The target was a helix-turn-helix transcriptional regulator from Corynebacterium, or possibly one domain of it, and the binder was an antibody Fv.

Target sequence: MSDTFNALLRAQTEKDPAFAEVYERELKRIQTYDRIVNTIEEHRENLGLTKKRMAQDSGIPYSSVRRLLTSSGREVNPTVGTLADLAASVNLRLTLEPDAERLETHS

Starting Fv: VH: EVQLLESGGGLVQPGGSLRLSCAASGFTISDYYMGWVRQAPGKGLEWVSSIYPDGGTTYYADSVKGRFTISRDNSKNTLYLQMNSLRAEDTAVYYCAKGRGGGPLLAFNYWGQGTLVTVSS VL: DIQMTQSPSSLSASVGDRVTITCRASQYILGLLNWYQQKPGKAPKLLIYSASILRSGVPSRFSGSGSGTDFTLTISSLQPEDFATYYCQQSFGTLWTFGQGTKVEIK

Folding the sequences together gives this model.
Amino acid sequence: MSDTFNALLRAQTEKDPAFAEVYERELKRIQTYDRIVNTIEEHRENLGLTKKRMAQDSGIPYSSVRRLLTSSGREVNPTVGTLADLAASVNLRLTLEPDAERLETHS
Amino acid sequence: EVQLLESGGGLVQPGGSLRLSCAASGFTISDYYMGWVRQAPGKGLEWVSSIYPDGGTTYYADSVKGRFTISRDNSKNTLYLQMNSLRAEDTAVYYCAKGRGGGPLLAFNYWGQGTLVTVSS
Amino acid sequence: DIQMTQSPSSLSASVGDRVTITCRASQYILGLLNWYQQKPGKAPKLLIYSASILRSGVPSRFSGSGSGTDFTLTISSLQPEDFATYYCQQSFGTLWTFGQGTKVEIK
């Protein structure tokens, strides 16, 4: 599925260069989502916690946990509450931090 | 803890065959895209092949297409690379690599330590 | 194939120096570029994905920038443990490709 998404993206970008510009404008949102889910998954892996046990501990359905955390889950758009519950199950919390790279670039 | 352990490398004559194995632990192999990356002695990295969870779609570098086959056995949590019609330029350390989880930003976030394949007369 | 050209091929620098490595793609790749570090006799490690996002646990002295065709990896203050070869790699195309590598040696 992830390769299918990237293949479709390549095909659309070749047909319409303006599609690439739309994707680039949304890149930060995609990066934020991707970073959150993969940080949670890495922590789950390090704890030796199964996705089933994570679902039990968080109260989130197993099918949703699996869909969010694996390479096949790119069509989902979870709520902040769902992400917070998943993060908590692996001893993480969601916070906002200043973007130091952008602050340095503009100074 | 995510671990990948390659095996099956060795010395083989040109035209020969080998099958490489990569035993995965700490994650379910069918949930992630997986790949093989090779490195000839003293040279850089070369992507060889990838396999994806959706239907097991596979891709190959042009240099190996038609000769190599990537596959997995989900019951053994193991990735394979069947290498046929081997050539001297296939001599390399072969790394097994695990893809990242959710989202469209593809990269290999975990790697094995590699297994050496030497193709020599 | 999308060719990835790194510059320089090698460099020598002192501890504390700012090191910059560039990577150029032969076509537009939407910022789908990764950086890996490899020490002698070891497997590569993912440092940066999507041009600019540090993987969890990577020191903040590493940073990445760029989009489109021109990308930069920067080490703001080189440390003895940063002595390694660095590879860029595009994941935009069906056929993934690596740059030829940049060897960083400590004077």
């Amino acid at each position: 599925m992830s390769d299918t998404f990237n293949a479709l993206l390549r095909a659309q970008t070749e047909k319409d260069p303006a599609f690439a510009e739309v994707y680039e404008r949304e890149l930060k949102r995609i990066q934020t989502y991707d970073r959150i889910v993969n940080t949670i998954e890495e922590h789950r892996e390090n704890l030796g916690l199964t996705k089933k046990r994570m679902a039990q501990d968080s109260g989130i359905p197993y099918s949703s946990v699996r869909r969010l955390l694996t390479s096949s889950g790119r069509e989902v758009n979870p709520t902040v509450g769902t992400l917070a519950d998943l993060a908590a199950s692996v001893n993480l919390r969601l916070t906002l931090e200043p973007d130091a790279e952008r602050l340095e670039t503009h100074s | 803890e995510v671990q990948l352990l390659e095996s099956g490398g060795g010395l083989v004559q040109p035209g020969g065959s080998l099958r490489l194995s990569c035993a995965a632990s700490g994650f379910t192999i069918s949930d992630y895209y997986m790949g093989w990356v090779r490195q000839a002695p003293g040279k850089g990295l070369e992507w060889v092949s990838s396999i994806y969870p959706d239907g097991g779609t596979t891709y190959y570098a042009d240099s190996v297409k038609g000769r190599f086959t990537i596959s997995r056995d989900n019951s053994k949590n193991t990735l394979y690379l069947q290498m046929n019609s081997l050539r001297a330029e296939d001599t390399a350390v072969y790394y097994c690599a695990k893809g990242r989880g959710g989202g469209p930003l593809l990269a290999f976030n975990y790697w094995g330590q590699g297994t050496l394949v030497t193709v020599s007369s | 194939d999308i060719q990835m050209t790194q510059s320089p091929s090698s460099l020598s620098a002192s501890v504390g120096d700012r090191v910059t490595i560039t990577c150029r793609a032969s076509q537009y790749i939407l910022g789908l570029l990764n950086w890996y570090q490899q020490k002698p006799g070891k497997a590569p490690k993912l440092l940066i994905y999507s041009a600019s996002i540090l993987r969890s646990g990577v020191p903040s002295r590493f940073s990445g920038s760029g989009s489109g065709t021109d990308f930069t990896l920067t080490i703001s203050s080189l440390q003895p443990e940063d002595f390694a070869t660095y590879y860029c790699q595009q994941s935009f195309g069906t056929l993934w490709t690596f740059g030829q590598g940049t060897k960083v040696e400590i004077k």

The site was largely helical, running from Asp3 to Glu24 and from Ile30 to Lys51, and extending to Arg66 and the loop around Ser71. Numbering is sequential along each chain. Antibody residues are marked VH or VL, and unmarked residues belong to the target. Each mutant was compared with the parent, the best design up to that point. All structures and binding changes described here were computed, not measured.

## Mutant 1: VH G103R

When VH G103R was introduced into the parent, predicted binding declined sharply. VH Gly103, in CDR-H3, had only grazed Asp34, and with arginine the complex could not be modelled reliably. Despite the nearby acid, the loop probably needed the small size or backbone freedom of glycine.

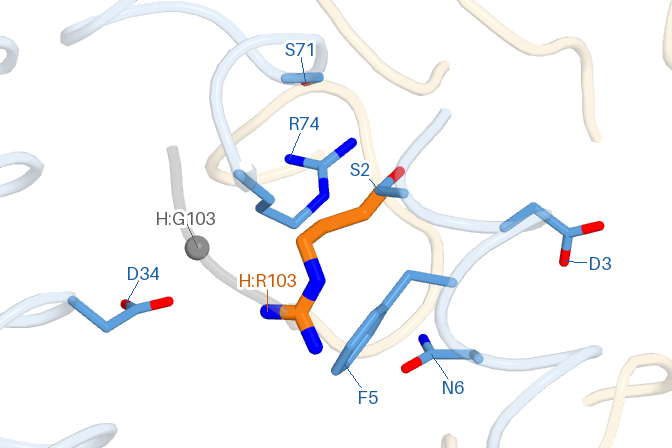
VH G103R laid onto the parent's pose near Asp3, Phe5, Asp34 and Ser71, with the old side chain gray, the new one orange and target residues blue. Only one of the repeated predictions is pictured each time, with dashes for its possible hydrogen bonds; the text counts only contacts that most of the models share.

## Mutant 2: VL S91G

When VL S91G was introduced, the modelled complex was weaker. VL Ser91, in CDR-L3, had lightly brushed Asn6, whereas glycine made no stable contact. The Fv shifted, and CDR-H3 lost backbone hydrogen bonds to Asn38 and packing against Ile30. The serine may therefore have supported the neighboring loops.

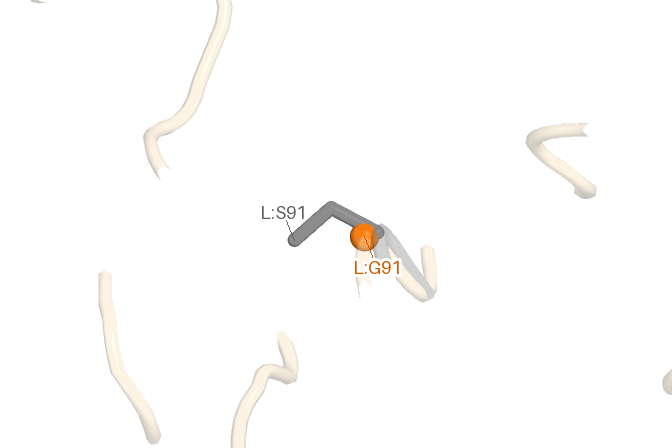
VL S91G, with the parent laid onto the new pose and no target residue close enough to draw.

## Mutant 3: VL L30Y

The VL L30Y mutant was set against the parent, and its predicted binding was superior. VL Leu30, in CDR-L1, had packed against Leu9 and Ala20. Tyrosine kept these contacts, reached Thr13 and Tyr23, and hydrogen-bonded to Thr13. A broad ring with a polar tip seemed well suited to this hydrophobic patch and its polar rim. Elsewhere, VH Asn109 gained a hydrogen bond to Glu42, and the VL Ser91 backbone bonded to Asn6. This mutant became the parent.

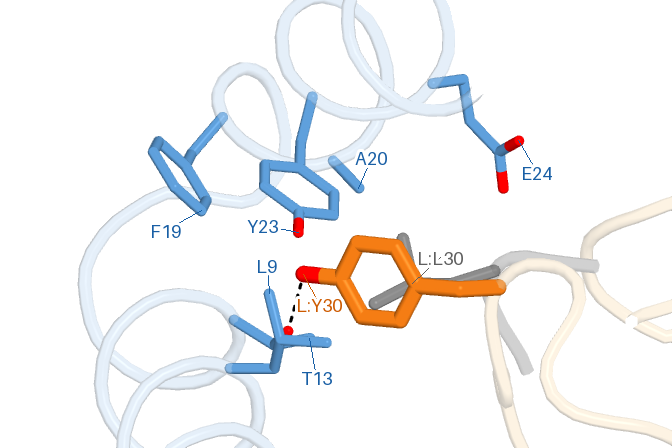
VL L30Y among Leu9, Thr13, Phe19, Ala20, Tyr23 and Glu24.

## Mutant 4: VH R100Q

The VH R100Q mutant was predicted to bind less tightly than the parent. VH Arg100, in CDR-H3, had formed a salt bridge with Asp34, packed against Asn38 and hydrogen-bonded through its backbone to Ser71. Glutamine kept only the packing. The Fv also moved, and CDR-H1 lost contacts with Ser71. With so much changing, the decline could not be assigned to the missing charge.

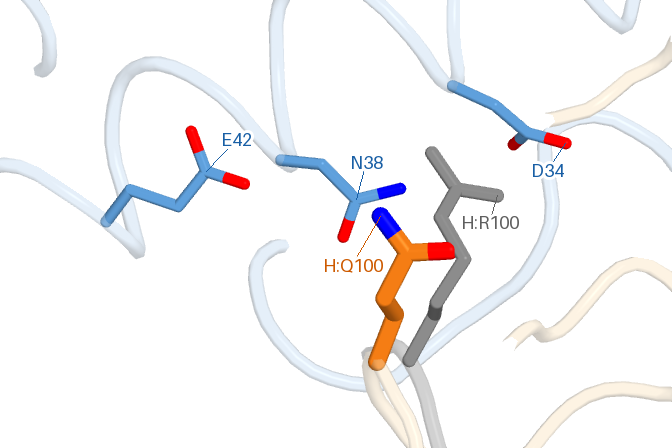
VH R100Q with Asp34, Asn38 and Glu42.

## Mutant 5: VH G99D

The VH G99D mutation hurt predicted binding. Neither glycine nor aspartate made a lasting target contact from this CDR-H3 position, so direct contacts did not explain the result. The effect was probably indirect: although VL Tyr28 gained packing on Glu24, VH contacts with Glu42, Glu45 and Ser72 were lost.

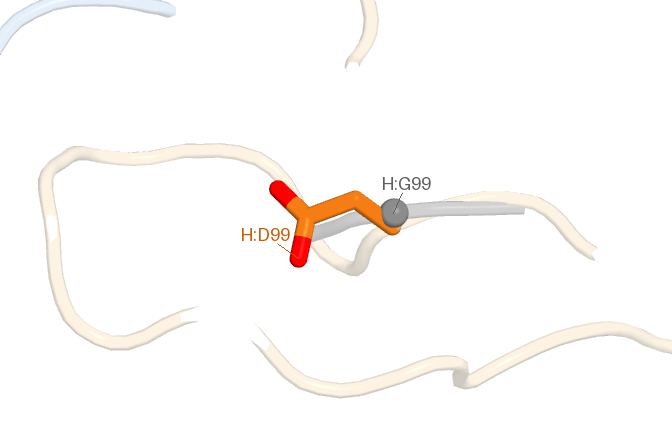
VH G99D, with no target residue close enough to draw.

## Mutant 6: VH D31Y

When VH D31Y was introduced into the parent, computed binding fell steeply. VH Asp31, in CDR-H1, had formed salt bridges with Lys51 and Arg66, packed against Thr70 and made a backbone hydrogen bond with Ser71. The tyrosine mutant gave no dependable binding geometry. A bulky, neutral ring was presumably a poor substitute for a compact carboxylate at this basic patch.

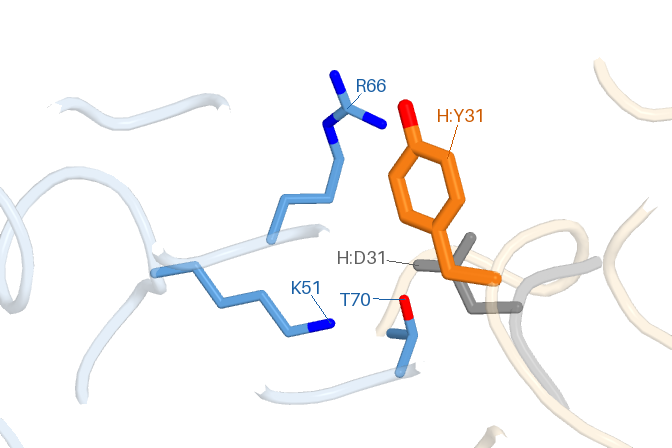
VH D31Y beside Lys51, Arg66 and Thr70.

## Mutant 7: VH Y59F

When VH Y59F was introduced, the predicted complex was much weaker. VH Tyr59, in CDR-H2, had packed against Asp3 and hydrogen-bonded to it. Phenylalanine, lacking only the hydroxyl, made no stable target contact. The Fv shifted, and CDR-H1 contacts with Ser71 were lost, suggesting that the hydroxyl had helped orient this parent.

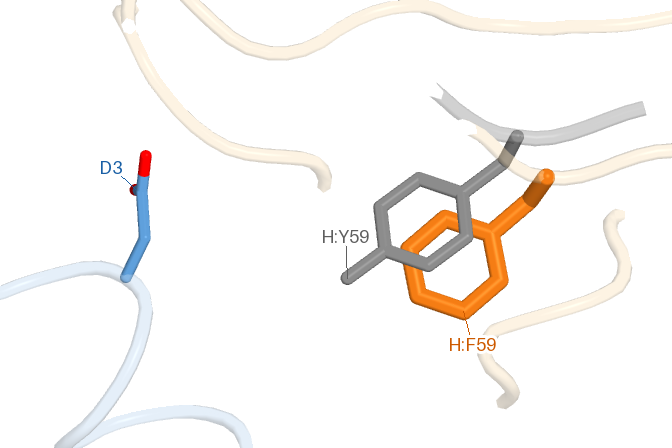
VH Y59F next to Asp3.

## Mutant 8: VL L32S

The VL L32S mutant was compared with the parent, and its predicted binding was far inferior. VL Leu32, in CDR-L1, had made only glancing contact with Asn6 and Leu9, yet the serine mutant could not be placed confidently on the target. Such light contacts hardly explained the loss. The leucine's hydrophobic bulk may have held the surrounding loops in shape.

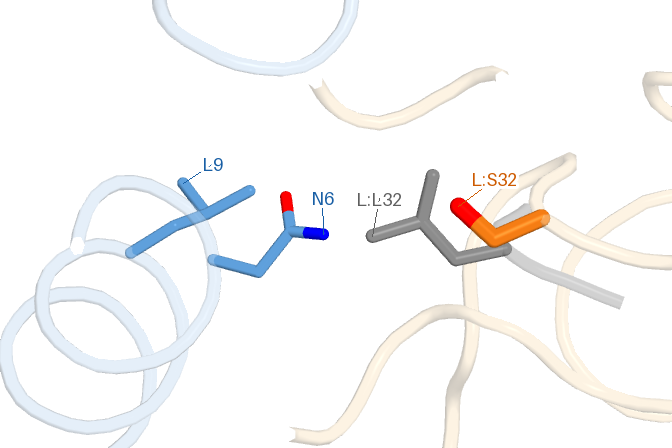
VL L32S near Asn6 and Leu9.

## Mutant 9: VH P104R

The VH P104R mutant was predicted to bind more tightly than the parent. VH Pro104, in CDR-H3, had packed against Phe5, Ile30 and Asp34. Arginine retained Phe5 and Ile30, hydrogen-bonded to Asp34 through its backbone, and reached Glu75 to pack and form a salt bridge. It apparently combined a nonpolar stem with a well-placed charge, and unlike proline it had a backbone NH to offer.

Elsewhere, VH Arg100 and VL Tyr49 gained contacts with Asn38, and VH Gly102 bonded to the Thr70 backbone, while VH Tyr59 stopped packing on Asp3. This mutant became the parent, carrying VL L30Y forward.

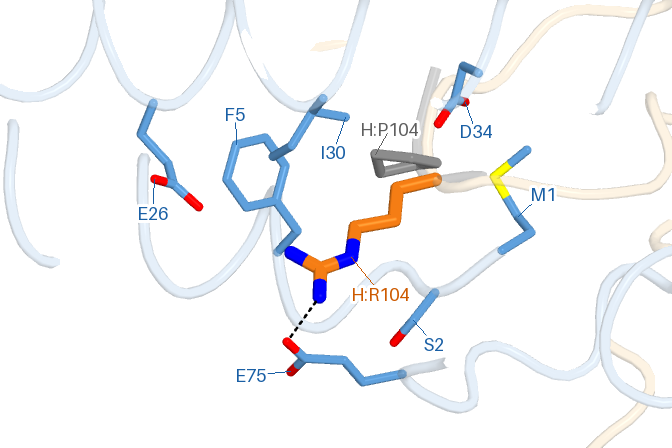
VH P104R among Phe5, Glu26, Ile30, Asp34 and Glu75.

## Mutant 10: VH G99D

In the new parent, the VH G99D mutation again hurt predicted binding. Glycine had just grazed Ser71, and aspartate now hydrogen-bonded to it. However, the VH Asp31 salt bridge with Lys51 and the VH Tyr32 hydrogen bond to Glu41 disappeared. In both parents, aspartate seemed to unsettle other VH contacts, a cost that the new bond did not repay.

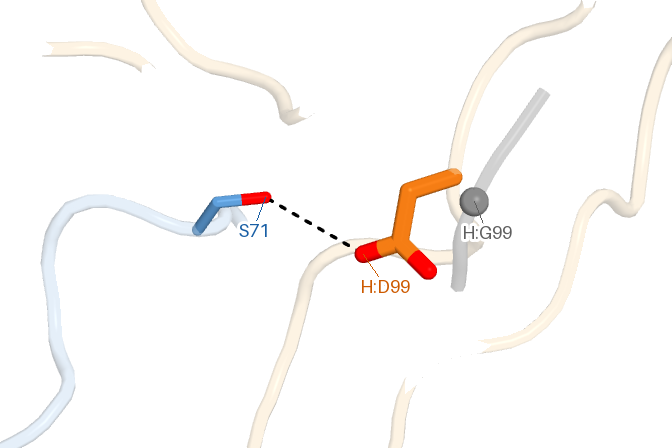
VH G99D beside Ser71.

## Mutant 11: VH R104A

When VH R104A was introduced into the parent, predicted binding dropped markedly. Alanine kept the packing on Phe5 and the backbone hydrogen bond to Asp34, but reached neither Ile30 nor Glu75. The backbone bond thus appeared insufficient without a side chain large enough to span the hydrophobic surface.

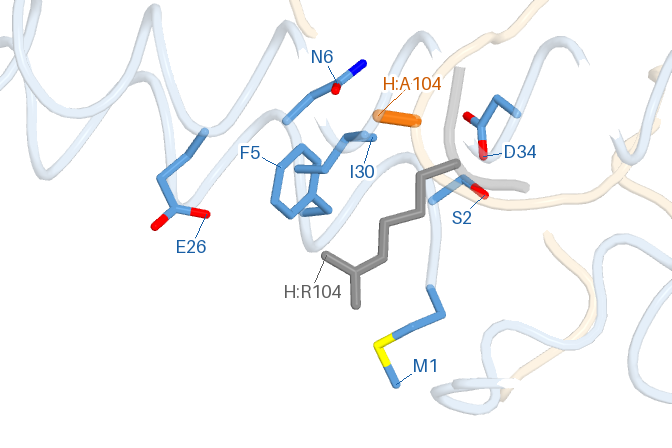
VH R104A with Phe5, Asn6, Glu26, Ile30 and Asp34.

## Mutant 12: VH Y33R

When VH Y33R was introduced, the computed complex was weaker. VH Tyr33, in CDR-H1, had packed against Ser71 and bonded to it through its backbone. Arginine lost both interactions and only brushed Asp3, forming no salt bridge. The flat ring probably supported the target loop better than a flexible, charged chain could.

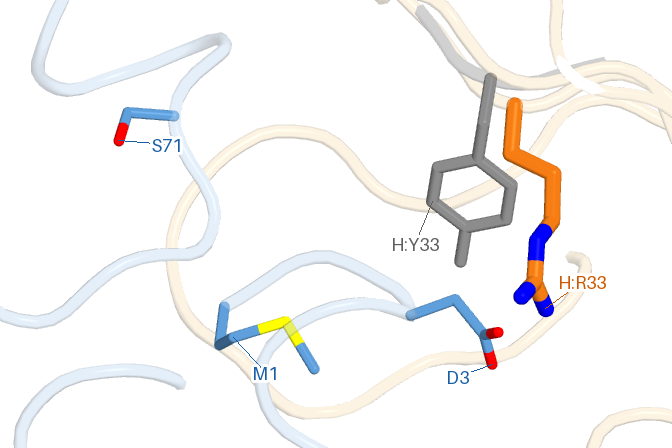
VH Y33R near Met1, Asp3 and Ser71.

## Mutant 13: VH R100M

The VH R100M mutant was set against the parent, and their predicted binding was essentially indistinguishable. Methionine gave up the Asp34 salt bridge and the Asn38 hydrogen bond, but kept the Asn38 packing and the backbone bond to Ser71. Positive charge here was apparently dispensable. The salt bridge from VH Arg104 to Glu75 also vanished, suggesting that it was not the sole benefit of that arginine. The parent was retained.

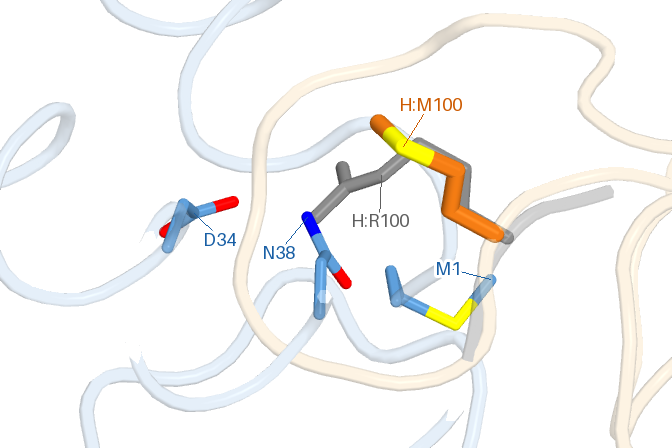
VH R100M with Met1, Asp34 and Asn38.

## Mutant 14: VH R100K

The VH R100K mutant was predicted to bind about as tightly as the parent, which again was kept. Lysine preserved the Asp34 salt bridge, the Asn38 packing and the backbone bond to Ser71, but not the hydrogen bond to Asn38. Arginine, methionine and lysine all offered a long, largely nonpolar stem and held Ser71. Glutamine, with its shorter stem, had lost that bond, although in an earlier parent.

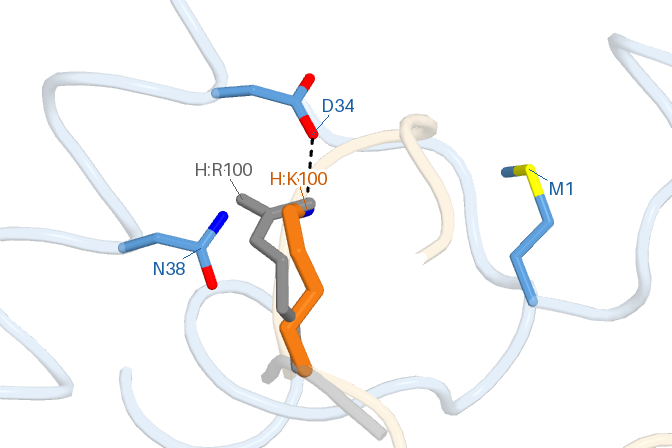
VH R100K with Met1, Asp34 and Asn38.

## Mutant 15: VH R104W

The VH R104W mutation greatly hurt predicted binding. Tryptophan kept the Ile30 packing and the backbone bond to Asp34, and added a hydrogen bond to the Arg74 backbone, but lost Phe5 and Glu75. Bulk alone was evidently not enough. Proline and arginine had each touched both Phe5 and Ile30, whereas alanine and tryptophan each missed one, which may explain their poor showing.

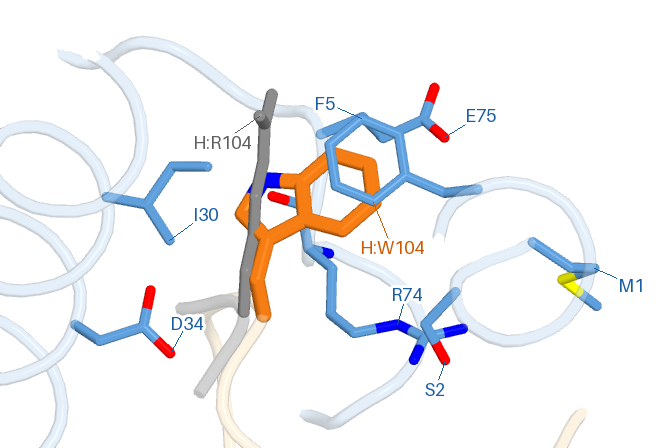
VH R104W among Phe5, Ile30, Asp34, Arg74 and Glu75.

## The final design and the target's preferences

The best design was mutant 9, combining VL L30Y and VH P104R. Its predicted binding was far better than that of the starting Fv, although its interface was modelled with only moderate confidence.

Final Fv: VH: EVQLLESGGGLVQPGGSLRLSCAASGFTISDYYMGWVRQAPGKGLEWVSSIYPDGGTTYYADSVKGRFTISRDNSKNTLYLQMNSLRAEDTAVYYCAKGRGGGRLLAFNYWGQGTLVTVSS VL: DIQMTQSPSSLSASVGDRVTITCRASQYIYGLLNWYQQKPGKAPKLLIYSASILRSGVPSRFSGSGSGTDFTLTISSLQPEDFATYYCQQSFGTLWTFGQGTKVEIK

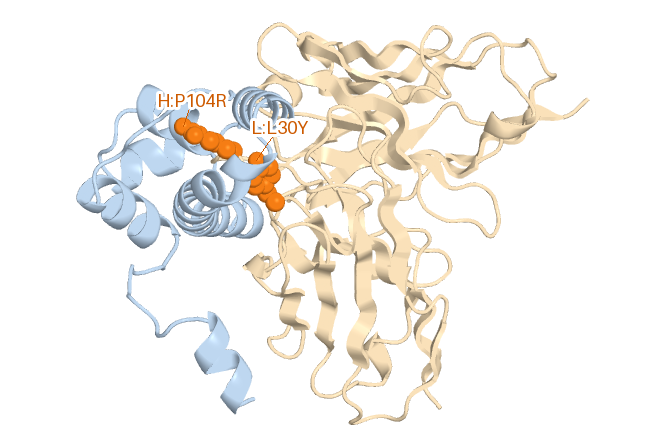
The final complex, with the target pale blue, the Fv pale orange and the side chains that differ from the start as orange spheres.

The predictions favored side chains that covered a hydrophobic patch and ended in a polar group matched to its edge: tyrosine at VL 30 for Leu9, Ala20, Tyr23 and Thr13, and arginine at VH 104 for Phe5, Ile30 and Glu75. They also favored aspartate at VH 31 facing Lys51 and Arg66, tyrosine at VH 33 against Ser71, and a long stem at VH 100 along Asn38, whether charged or not. Tyrosine was preferred to phenylalanine at VH 59, although it was not among the final design's main contacts.

The models argued against alanine or tryptophan at VH 104, and against replacing the glycines at VH 99 and VH 103 with the charged residues tried. They likewise disfavored trimming VL Leu32 or VL Ser91, which had touched the target only lightly but probably helped position the loops around them.